Side-chain mutations in a minibinder designed against an NAD(P)-dependent oxidoreductase

A cysteine on a helix of the target, an NAD(P)-dependent oxidoreductase, marks a site that also includes a strand edge and a glycine-containing loop. A 77-residue minibinder pairs its third strand with that edge, rests its second helix on the target helix and lays its tail against the loop. All structures and binding outcomes here are computed predictions, not laboratory measurements.

Target sequence: MNGEDHYFQLWQTNAIGTKNILRLQEKYNFKMCFTSSSEIYGDWKGLMSEDVPDQNPINQLNDYAISKWVNEMQIINSTARFNTETVRVRLFNTYGPGEYYSPYRSVICQFVYRALHNMPYTVYLDHHRTSSYVDDTVRTLANICKPQYFRPGEVYNIAGNEYHDIKTISDMILSYLGKDDKEITYQTFEKHNTGDKKGDLTKAQNHLDHQPTVKLTDGIPLTIEWQKTIYGI

Starting binder: GVKVEKDGNMRTVTVYDKDGNIDLIIVFDTDSDDDDLDEYLEKLNDIFANYPDKTEEEKDEMQDKFMDVFAKLLGFN

Backbone model:
């Protein structure tokens, strides 16, 4: 299944599924914690703060991103009309042990896999990412659902505190493995994908006690060692 | 009680209060293939059972289970 077919399938499920839950919420008035995605920031070039999509035109770049933005609009409309109580979280790139390889996984997952298997991959020199280790992400998700942290109507980025170019991430992987870059292609342009994702984590830090603790220098080795184990290398 | 449901890439966790009313729904999506929902349900039910009445020490002891279940619901196995 190519990337466009994969995103289309996700879109169908996300849009209808969320509407069904909202119909129940409007009738029974329960609380909701909803996971959205950093992909909703689309072609935004600057710092991705939570109010950016409210104040600026944004072009979502694929059907998955569009579906998550539709979900957020469905939720916003439900709150405006029926006073439903929902918190939305926009998850930035999350990585770590447990992330099985596929072409649609994080840059870290894909690069680790390809480096371990001596497979080529492309590094786009102008691209940057804010990456979050899985434990840091789920700790903050656990906080959001607790009554003392639940603030109906709010939206939060959940992002790591490290912002690196993709070459730096690739170099960390190769360095840990003791491998050269003979299989790596360097390019300056990737069509149809966001080049930079710099997430603003300040609101989650202030409201949710979000404290990322795992640095890439530790999280990448943990990911590599997990993949070695799972794939028998 | 707790109910976990799967619909394609979507995972929903429904938490019921002591009167059987829906208290909270948590919505995740994942790229993972089929999961063992019974394992997730057991862990989530344990986490949410009598959660308001648990001591702070008991809540801390549940943290790893809570994180593990959410990691699995996000597709980290």
């Amino acid at each position: 299944m190519n990337g466009e077919d994969h995103y289309f399938q996700l879109w169908q499920t996300n849009a209808i599924g969320t509407k069904n839950i909202l119909r129940l919420q409007e009738k029974y008035n329960f609380k909701m914690c909803f996971t959205s995605s950093s992909e909703i920031y689309g072609d935004w070039k600057g710092l991705m703060s939570e109010d950016v999509p409210d104040q600026n035109p944004i072009n979502q770049l694929n059907d998955y991103a569009i579906s998550k933005w539709v979900n957020e609009m469905q939720i916003i409309n439900s709150t405006a009309r029926f006073n439903t109580e929902t918190v939305r979280v926009r998850l930035f790139n999350t990585y770590g042990p447990g992330e099985y390889y596929s072409p649609y996984r994080s840059v870290i997952c894909q690069f680790v896999y390809r480096a371990l298997h001596n497979m080529p991959y492309t590094v786009y020199l102008d691209h940057h990412r804010t990456s979050s280790y899985v434990d840091d992400t789920v700790r903050t998700l656990a906080n959001i659902c607790k009554p003392q942290y639940f603030r109906p109507g709010e939206v939060y980025n959940i992002a790591g505190n490290e912002y690196h170019d993709i070459k730096t991430i690739s170099d960390m992987i190769l360095s840990y493995l003791g491998k050269d870059d003979k299989e790596i292609t360097y390019q300056t342009f990737e069509k149809h994908n966001t080049g930079d994702k710099k997430g603003d984590l300040t609101k989650a830090q202030n409201h949710l006690d979000h404290q990322p603790t795992v640095k890439l220098t530790d999280g990448i080795p943990l990911t590599i060692e997990w993949q070695k184990t799972i794939y028998g290398i | 009680g707790v109910k976990v449901e799967k619909d394609g890439n979507m995972r929903t966790v429904t938490v019921y209060d002591k009167d059987g009313n829906i208290d909270l729904i948590i919505v995740f999506d994942t790229d993972s293939d089929d999961d063992d929902l019974d394992e997730y349900l057991e862990k989530l039910n344990d986490i949410f059972a009598n959660y308001p009445d648990k001591t702070e020490e008991e809540k801390d002891e549940m943290q790893d289970k809570f994180m593990d279940v959410f990691a699995k619901l996000l597709g980290f196995n």

Each mutation is made in the binder and compared with the parent sequence, meaning the best design up to that point.

Versus the parent sequence, the Phe66Leu mutant is predicted to be the stronger binder. Both side chains reach from the second helix to target Ala142, so the contacts do not explain the gain, though the smaller leucine may fit more easily between the helices. Leu66 is carried forward.

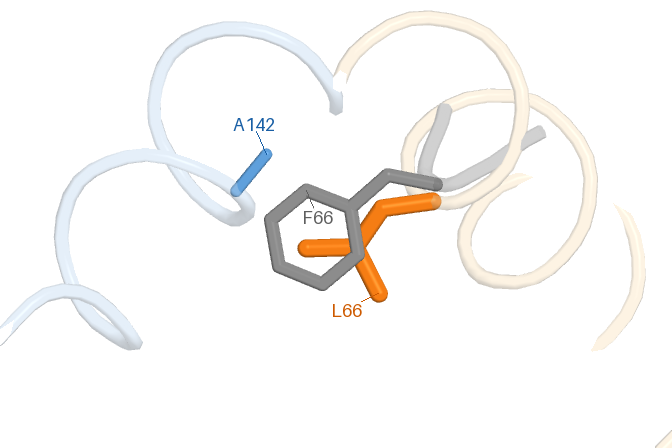
Phe66Leu beside target Ala142, with the old side chain in gray, the new one in orange and the target in blue. Dashes in these pictures mark polar contacts in a single prediction; only those that persist from model to model count as bonds in the text.

The binder carrying Ile25Val shows essentially no change in predicted affinity. This third-strand residue keeps its backbone hydrogen bonds to target Lys31 and Cys33 and its contact with Phe30, while exchanging Ile21 for Met32. One nonpolar contact seems to compensate for the other, and Ile25 stays.

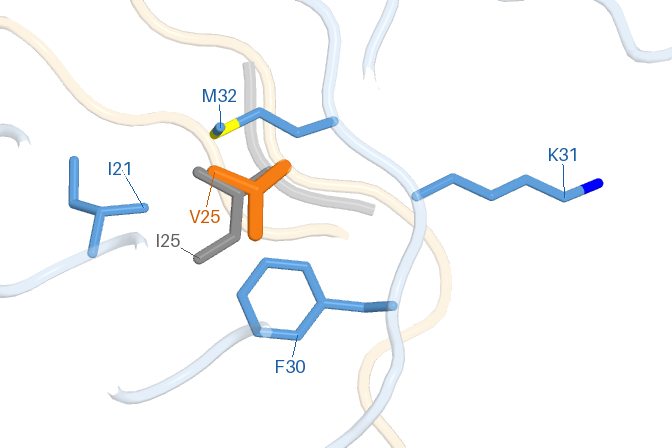
Ile25Val with target Ile21, Phe30, Lys31 and Met32.

With Met67Phe, computed binding comes out weaker than for the parent sequence. Methionine on the second helix lies along target Asp135, Val138 and Arg139, whereas phenylalanine meets Val138 and Ala142. Binder Leu66 loses target Ala142, and binder Gln63 loses its hydrogen bond to target Lys146, suggesting that the rigid ring disturbs its neighbours.

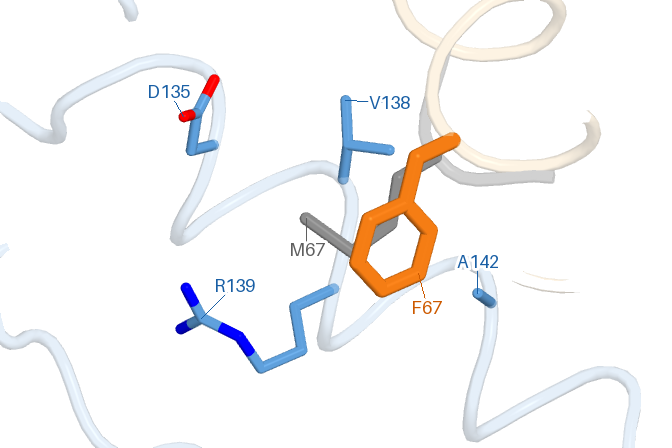
Met67Phe with target Asp135, Val138, Arg139 and Ala142.

The Val27Glu mutant is expected to bind far more weakly than the parent sequence. Valine in the third strand touches target Met32 and Phe34 while its backbone pairs with Cys33 and Thr35. The mutant cannot be placed reliably on the target, plausibly because burying a charge among nonpolar side chains is costly.

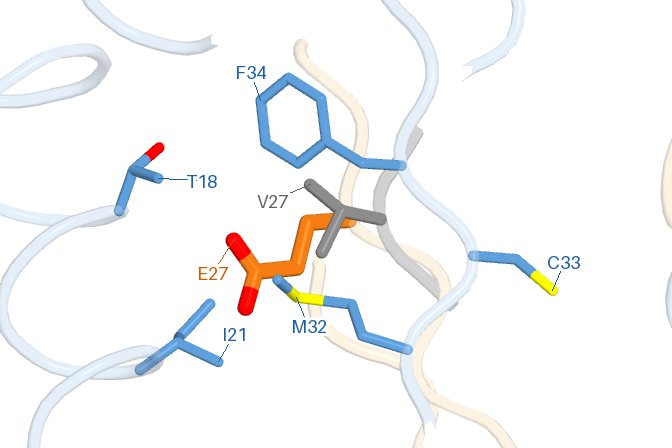
Val27Glu laid onto the parent's pose, near target Ile21, Met32 and Phe34.

The binder carrying Ile25Tyr shows a large loss of predicted affinity. Tyrosine retains target Ile21 and Phe30 and adds Met32, but binder Asp23 loses its backbone hydrogen bond to target Lys31, and binder Leu24 loses target Met32. The bulky ring may pry open that end of the strand pairing.

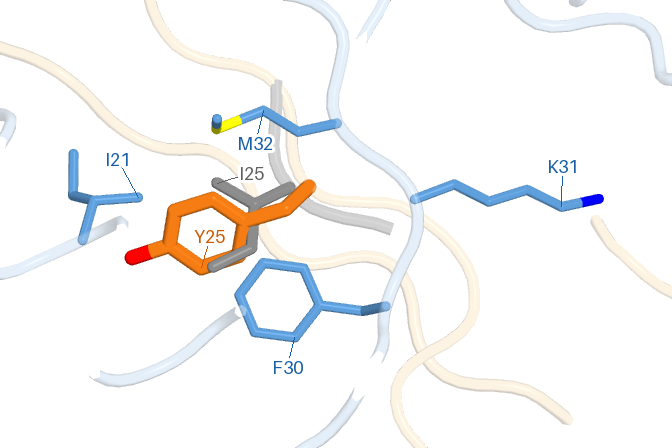
Ile25Tyr among target Ile21, Phe30, Lys31 and Met32.

With Val27Trp, modelled binding comes out weaker than for the parent sequence. Tryptophan preserves the backbone pairing and the contact with target Phe34, reaches Asn14 and hydrogen-bonds to Thr18. However, it gives up target Met32, and binder Asp29 no longer rests against target Tyr64. The new contacts apparently do not offset a poorer fit.

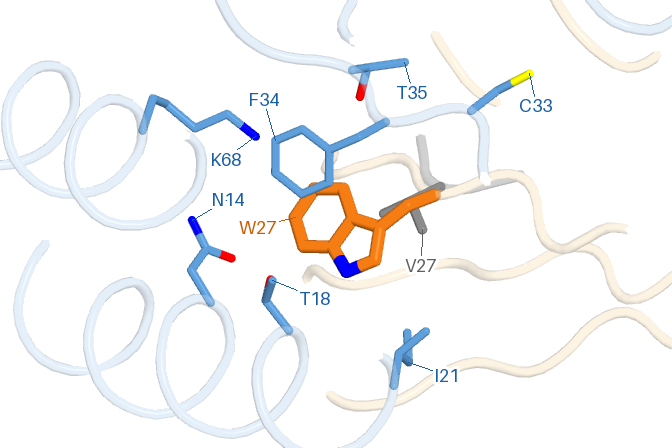
Val27Trp with target residues including Asn14, Thr18 and Phe34.

Versus the parent sequence, the Gln63Asn mutant is predicted to be about as good a binder. Either amide on the second helix hydrogen-bonds to target Lys146, whose flexible side chain probably accommodates the shorter partner. Gln63 is retained.

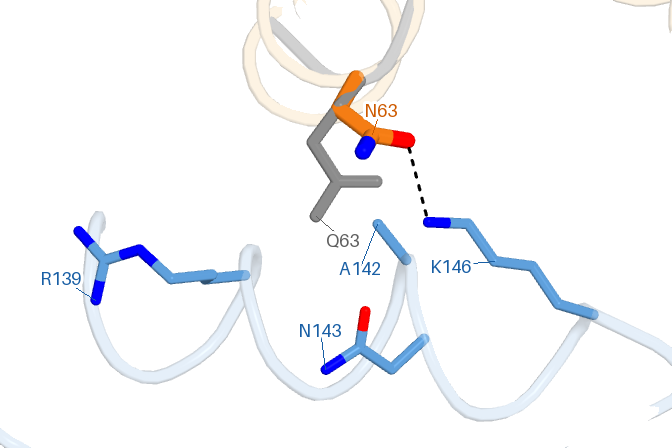
Gln63Asn with target Arg139, Ala142, Asn143 and Lys146.

The binder carrying Phe76Arg shows a steep drop in computed affinity. In the tail, phenylalanine nestles against target Thr94, Tyr95, Gly96, Gly98, Glu99 and Val134. Arginine forms a salt bridge with Glu99 and a hydrogen bond to the Thr94 backbone, but leaves Tyr95 and Gly96 and approaches the positive target Arg105. Lost ring packing and charge repulsion likely outweigh the polar gains.

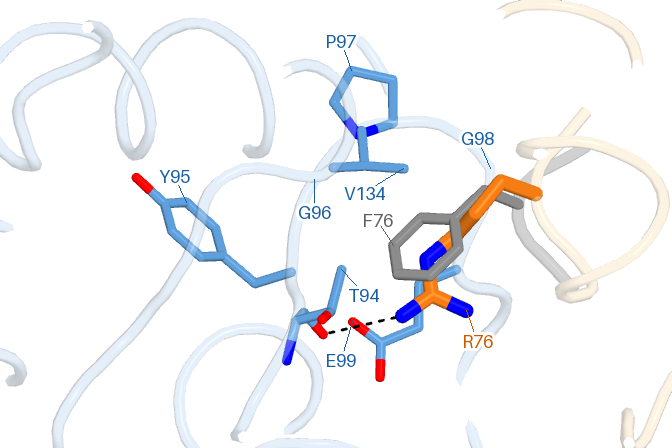
Phe76Arg against target Thr94 through Glu99 and Val134.

With Phe76Asn, predicted binding comes out far weaker than for the parent sequence. All the ring's contacts vanish, replaced only by a backbone hydrogen bond to target Arg105, and binder Asn77 loses its backbone bond to target Gly98. A small polar side chain seems unable to hold the tail against the loop.

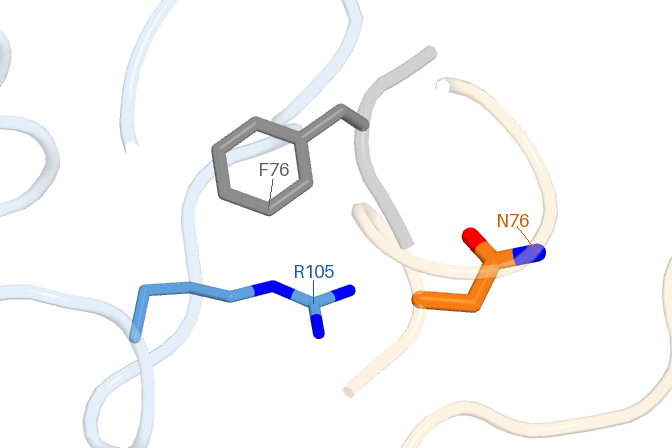
Phe76Asn near target Arg105, with the parent laid onto the mutant's pose.

The Phe76Leu mutant is expected to be a much weaker binder than the parent sequence. Leucine still meets target Thr94, Glu99 and Val134, but not Tyr95, Gly96 or Gly98. Hydrophobicity alone appears insufficient, perhaps because a flat ring covers the exposed backbone of glycines better than a branched chain can.

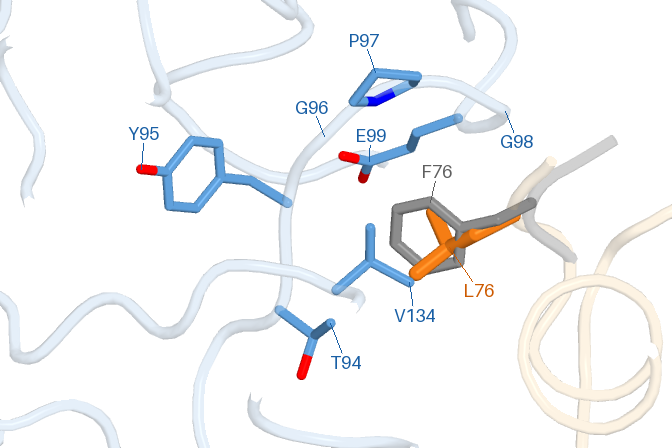
Phe76Leu against target Thr94 through Glu99 and Val134.

In comparison to the parent sequence, the binder carrying Lys59Phe shows a gain in predicted affinity. Lysine on the second helix has no lasting target contact, whereas phenylalanine lies against target Lys146 and Pro147. Binder Glu56 also reaches target Gln148, and binder Ile26 meets target Cys33. The ring probably benefits from the nonpolar surfaces of the proline and the lysine stem, and removing a positive charge near Lys146 may help. Phe59 joins Leu66 in the parent sequence.

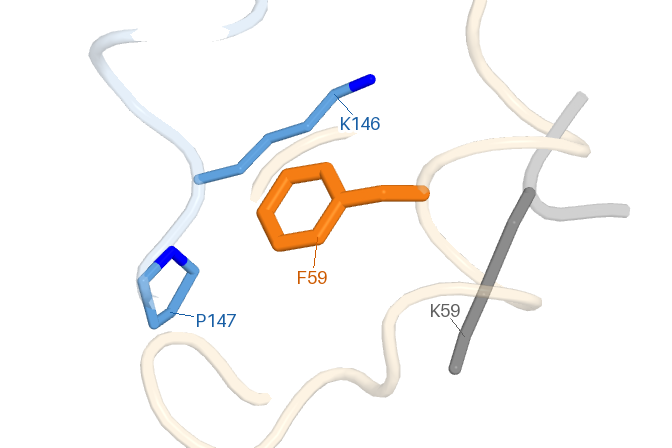
Lys59Phe beside target Lys146 and Pro147.

With Ile25Val in this new background, computed binding comes out about equal to that of the parent sequence. Valine loses target Ile21 but preserves the Phe30 contact and the backbone pairing, so isoleucine's extra carbon appears dispensable. The mutation is not adopted.

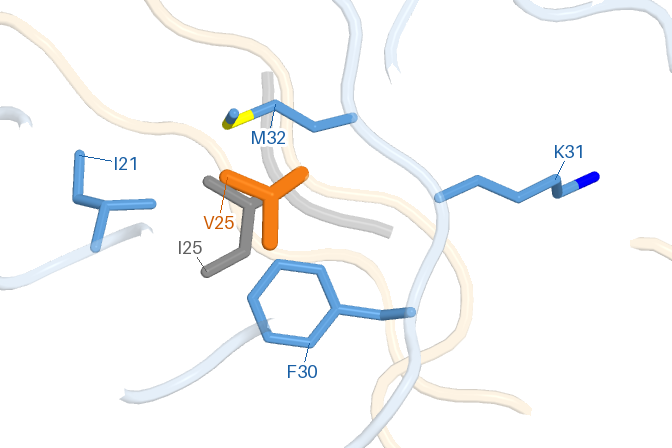
Ile25Val in the new parent, with target Ile21, Phe30, Lys31 and Met32.

Versus the parent sequence, the Phe48Leu mutant is predicted to be by far the weaker binder. Phenylalanine extends from the first helix to target Cys145, while leucine makes no persistent contact. Binder Tyr51 also loses its hydrogen bond to the Cys145 backbone and its contact with target Pro147. The ring may both cover the cysteine and position the adjoining binder loop.

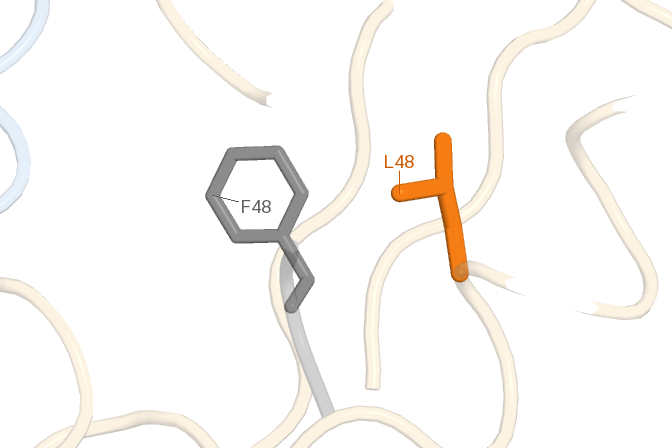
Phe48Leu, with the parent laid onto the mutant's pose and no target residue near enough to draw.

The binder carrying Ile26Val shows no appreciable change in modelled affinity. Isoleucine in the third strand touches target Cys33, and valine touches both Cys33 and Cys145. Both are beta-branched residues that suit a strand, which may explain the tolerance. Ile26 remains.

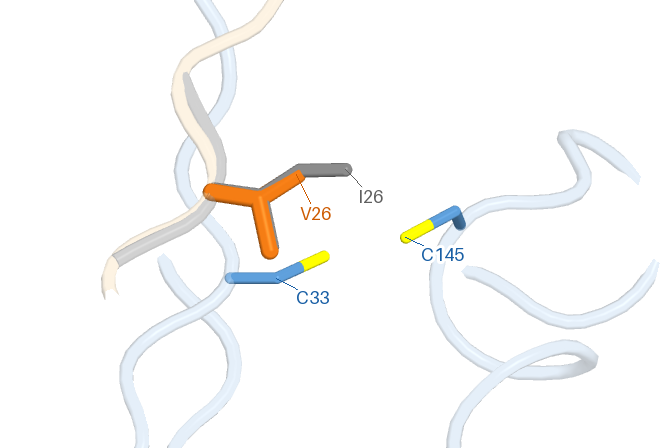
Ile26Val with target Cys33 and Cys145.

With Glu56Met, predicted binding comes out about level with the parent sequence. Methionine on the second helix keeps target Gln148 and adds Lys146 and Tyr149. Elsewhere, binder Asn9 loses its hydrogen bond to target Asn14, and binder Phe70 parts from target Val138. Gains and losses may cancel, and Glu56 is kept.

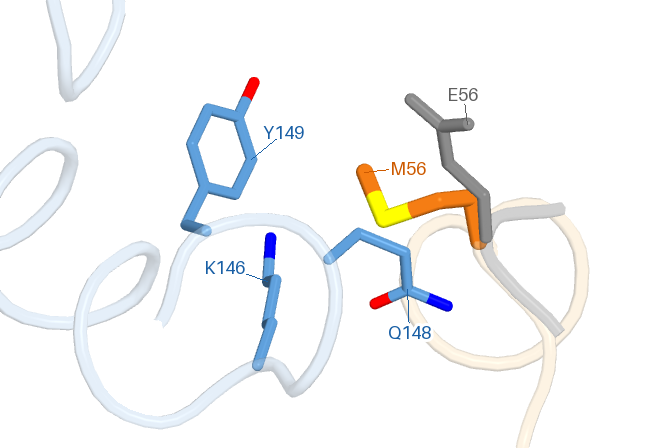
Glu56Met with target Lys146, Gln148 and Tyr149.

The Ile25Glu mutant is expected to bind far more weakly than the parent sequence. No dependable bound arrangement emerges, so its contacts are unknown. A carboxylate is presumably ill suited to the nonpolar space that isoleucine fills beside target Ile21 and Phe30.

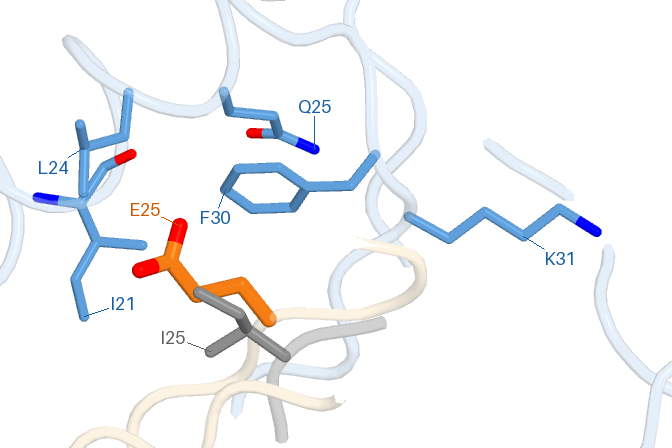
Ile25Glu laid onto the parent's pose, near target Ile21, Phe30 and Lys31.

The binder carrying Phe76Tyr shows a large loss of computed affinity. The binder shifts, and tyrosine abandons the target loop and Val134 to lie against target Tyr28 and hydrogen-bond to its backbone. Binder Asn9 and Ile26 lose contacts as well. The original niche may offer neither room nor a partner for the added hydroxyl.

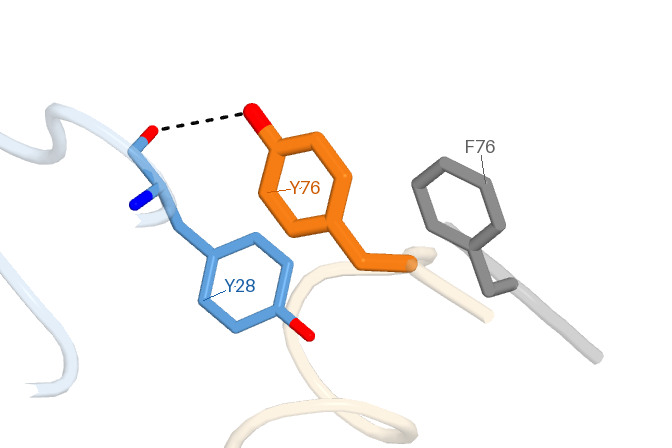
Phe76Tyr near target Tyr28, with the parent laid onto the mutant's pose.

With Val27Gly, predicted binding comes out far weaker than for the parent sequence. The backbone hydrogen bonds to target Cys33 and Thr35 survive, but no side chain remains to meet Met32 and Phe34. Backbone pairing alone seems inadequate, and glycine's flexibility may also loosen the strand.

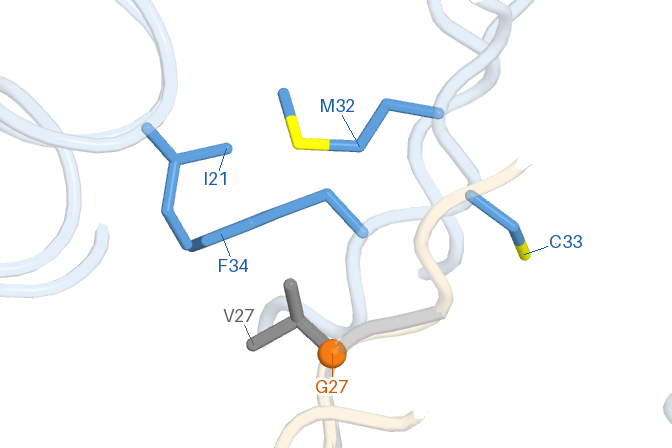
Val27Gly with target Ile21, Met32, Cys33 and Phe34.

The best design overall is Lys59Phe/Phe66Leu, which has a confidently modelled interface and is predicted to bind far better than the starting binder.

Final binder: GVKVEKDGNMRTVTVYDKDGNIDLIIVFDTDSDDDDLDEYLEKLNDIFANYPDKTEEEFDEMQDKLMDVFAKLLGFN

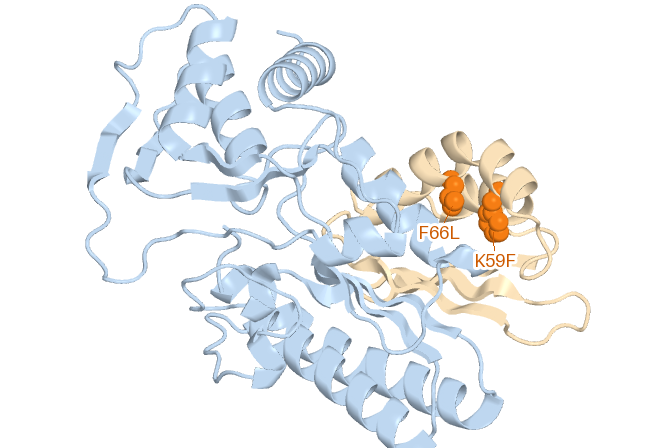
The final complex, with the target pale blue, the binder pale orange, and the Lys59Phe/Phe66Leu side chains as orange spheres.

The predictions favor a binder strand that pairs with target Lys31, Cys33 and Thr35 and carries compact, branched, nonpolar side chains: isoleucine or valine at binder positions 25 and 26, and valine at 27. They disfavor glutamate or a bulky ring at 25 and 27, as well as glycine at 27.

Around target Cys145 and its helix, they favor phenylalanine at binder positions 48 and 59, but leucine at 66 and methionine at 67 over phenylalanine. Position 63 accepts either amide, and 56 accepts glutamate or methionine. Against the target's glycine-containing loop, binder position 76 does best as phenylalanine, with arginine, asparagine, leucine and even tyrosine predicted to be far worse. Trading the ring at 48 or 76 for a smaller side chain is best avoided, as is adding contacts at the expense of existing packing.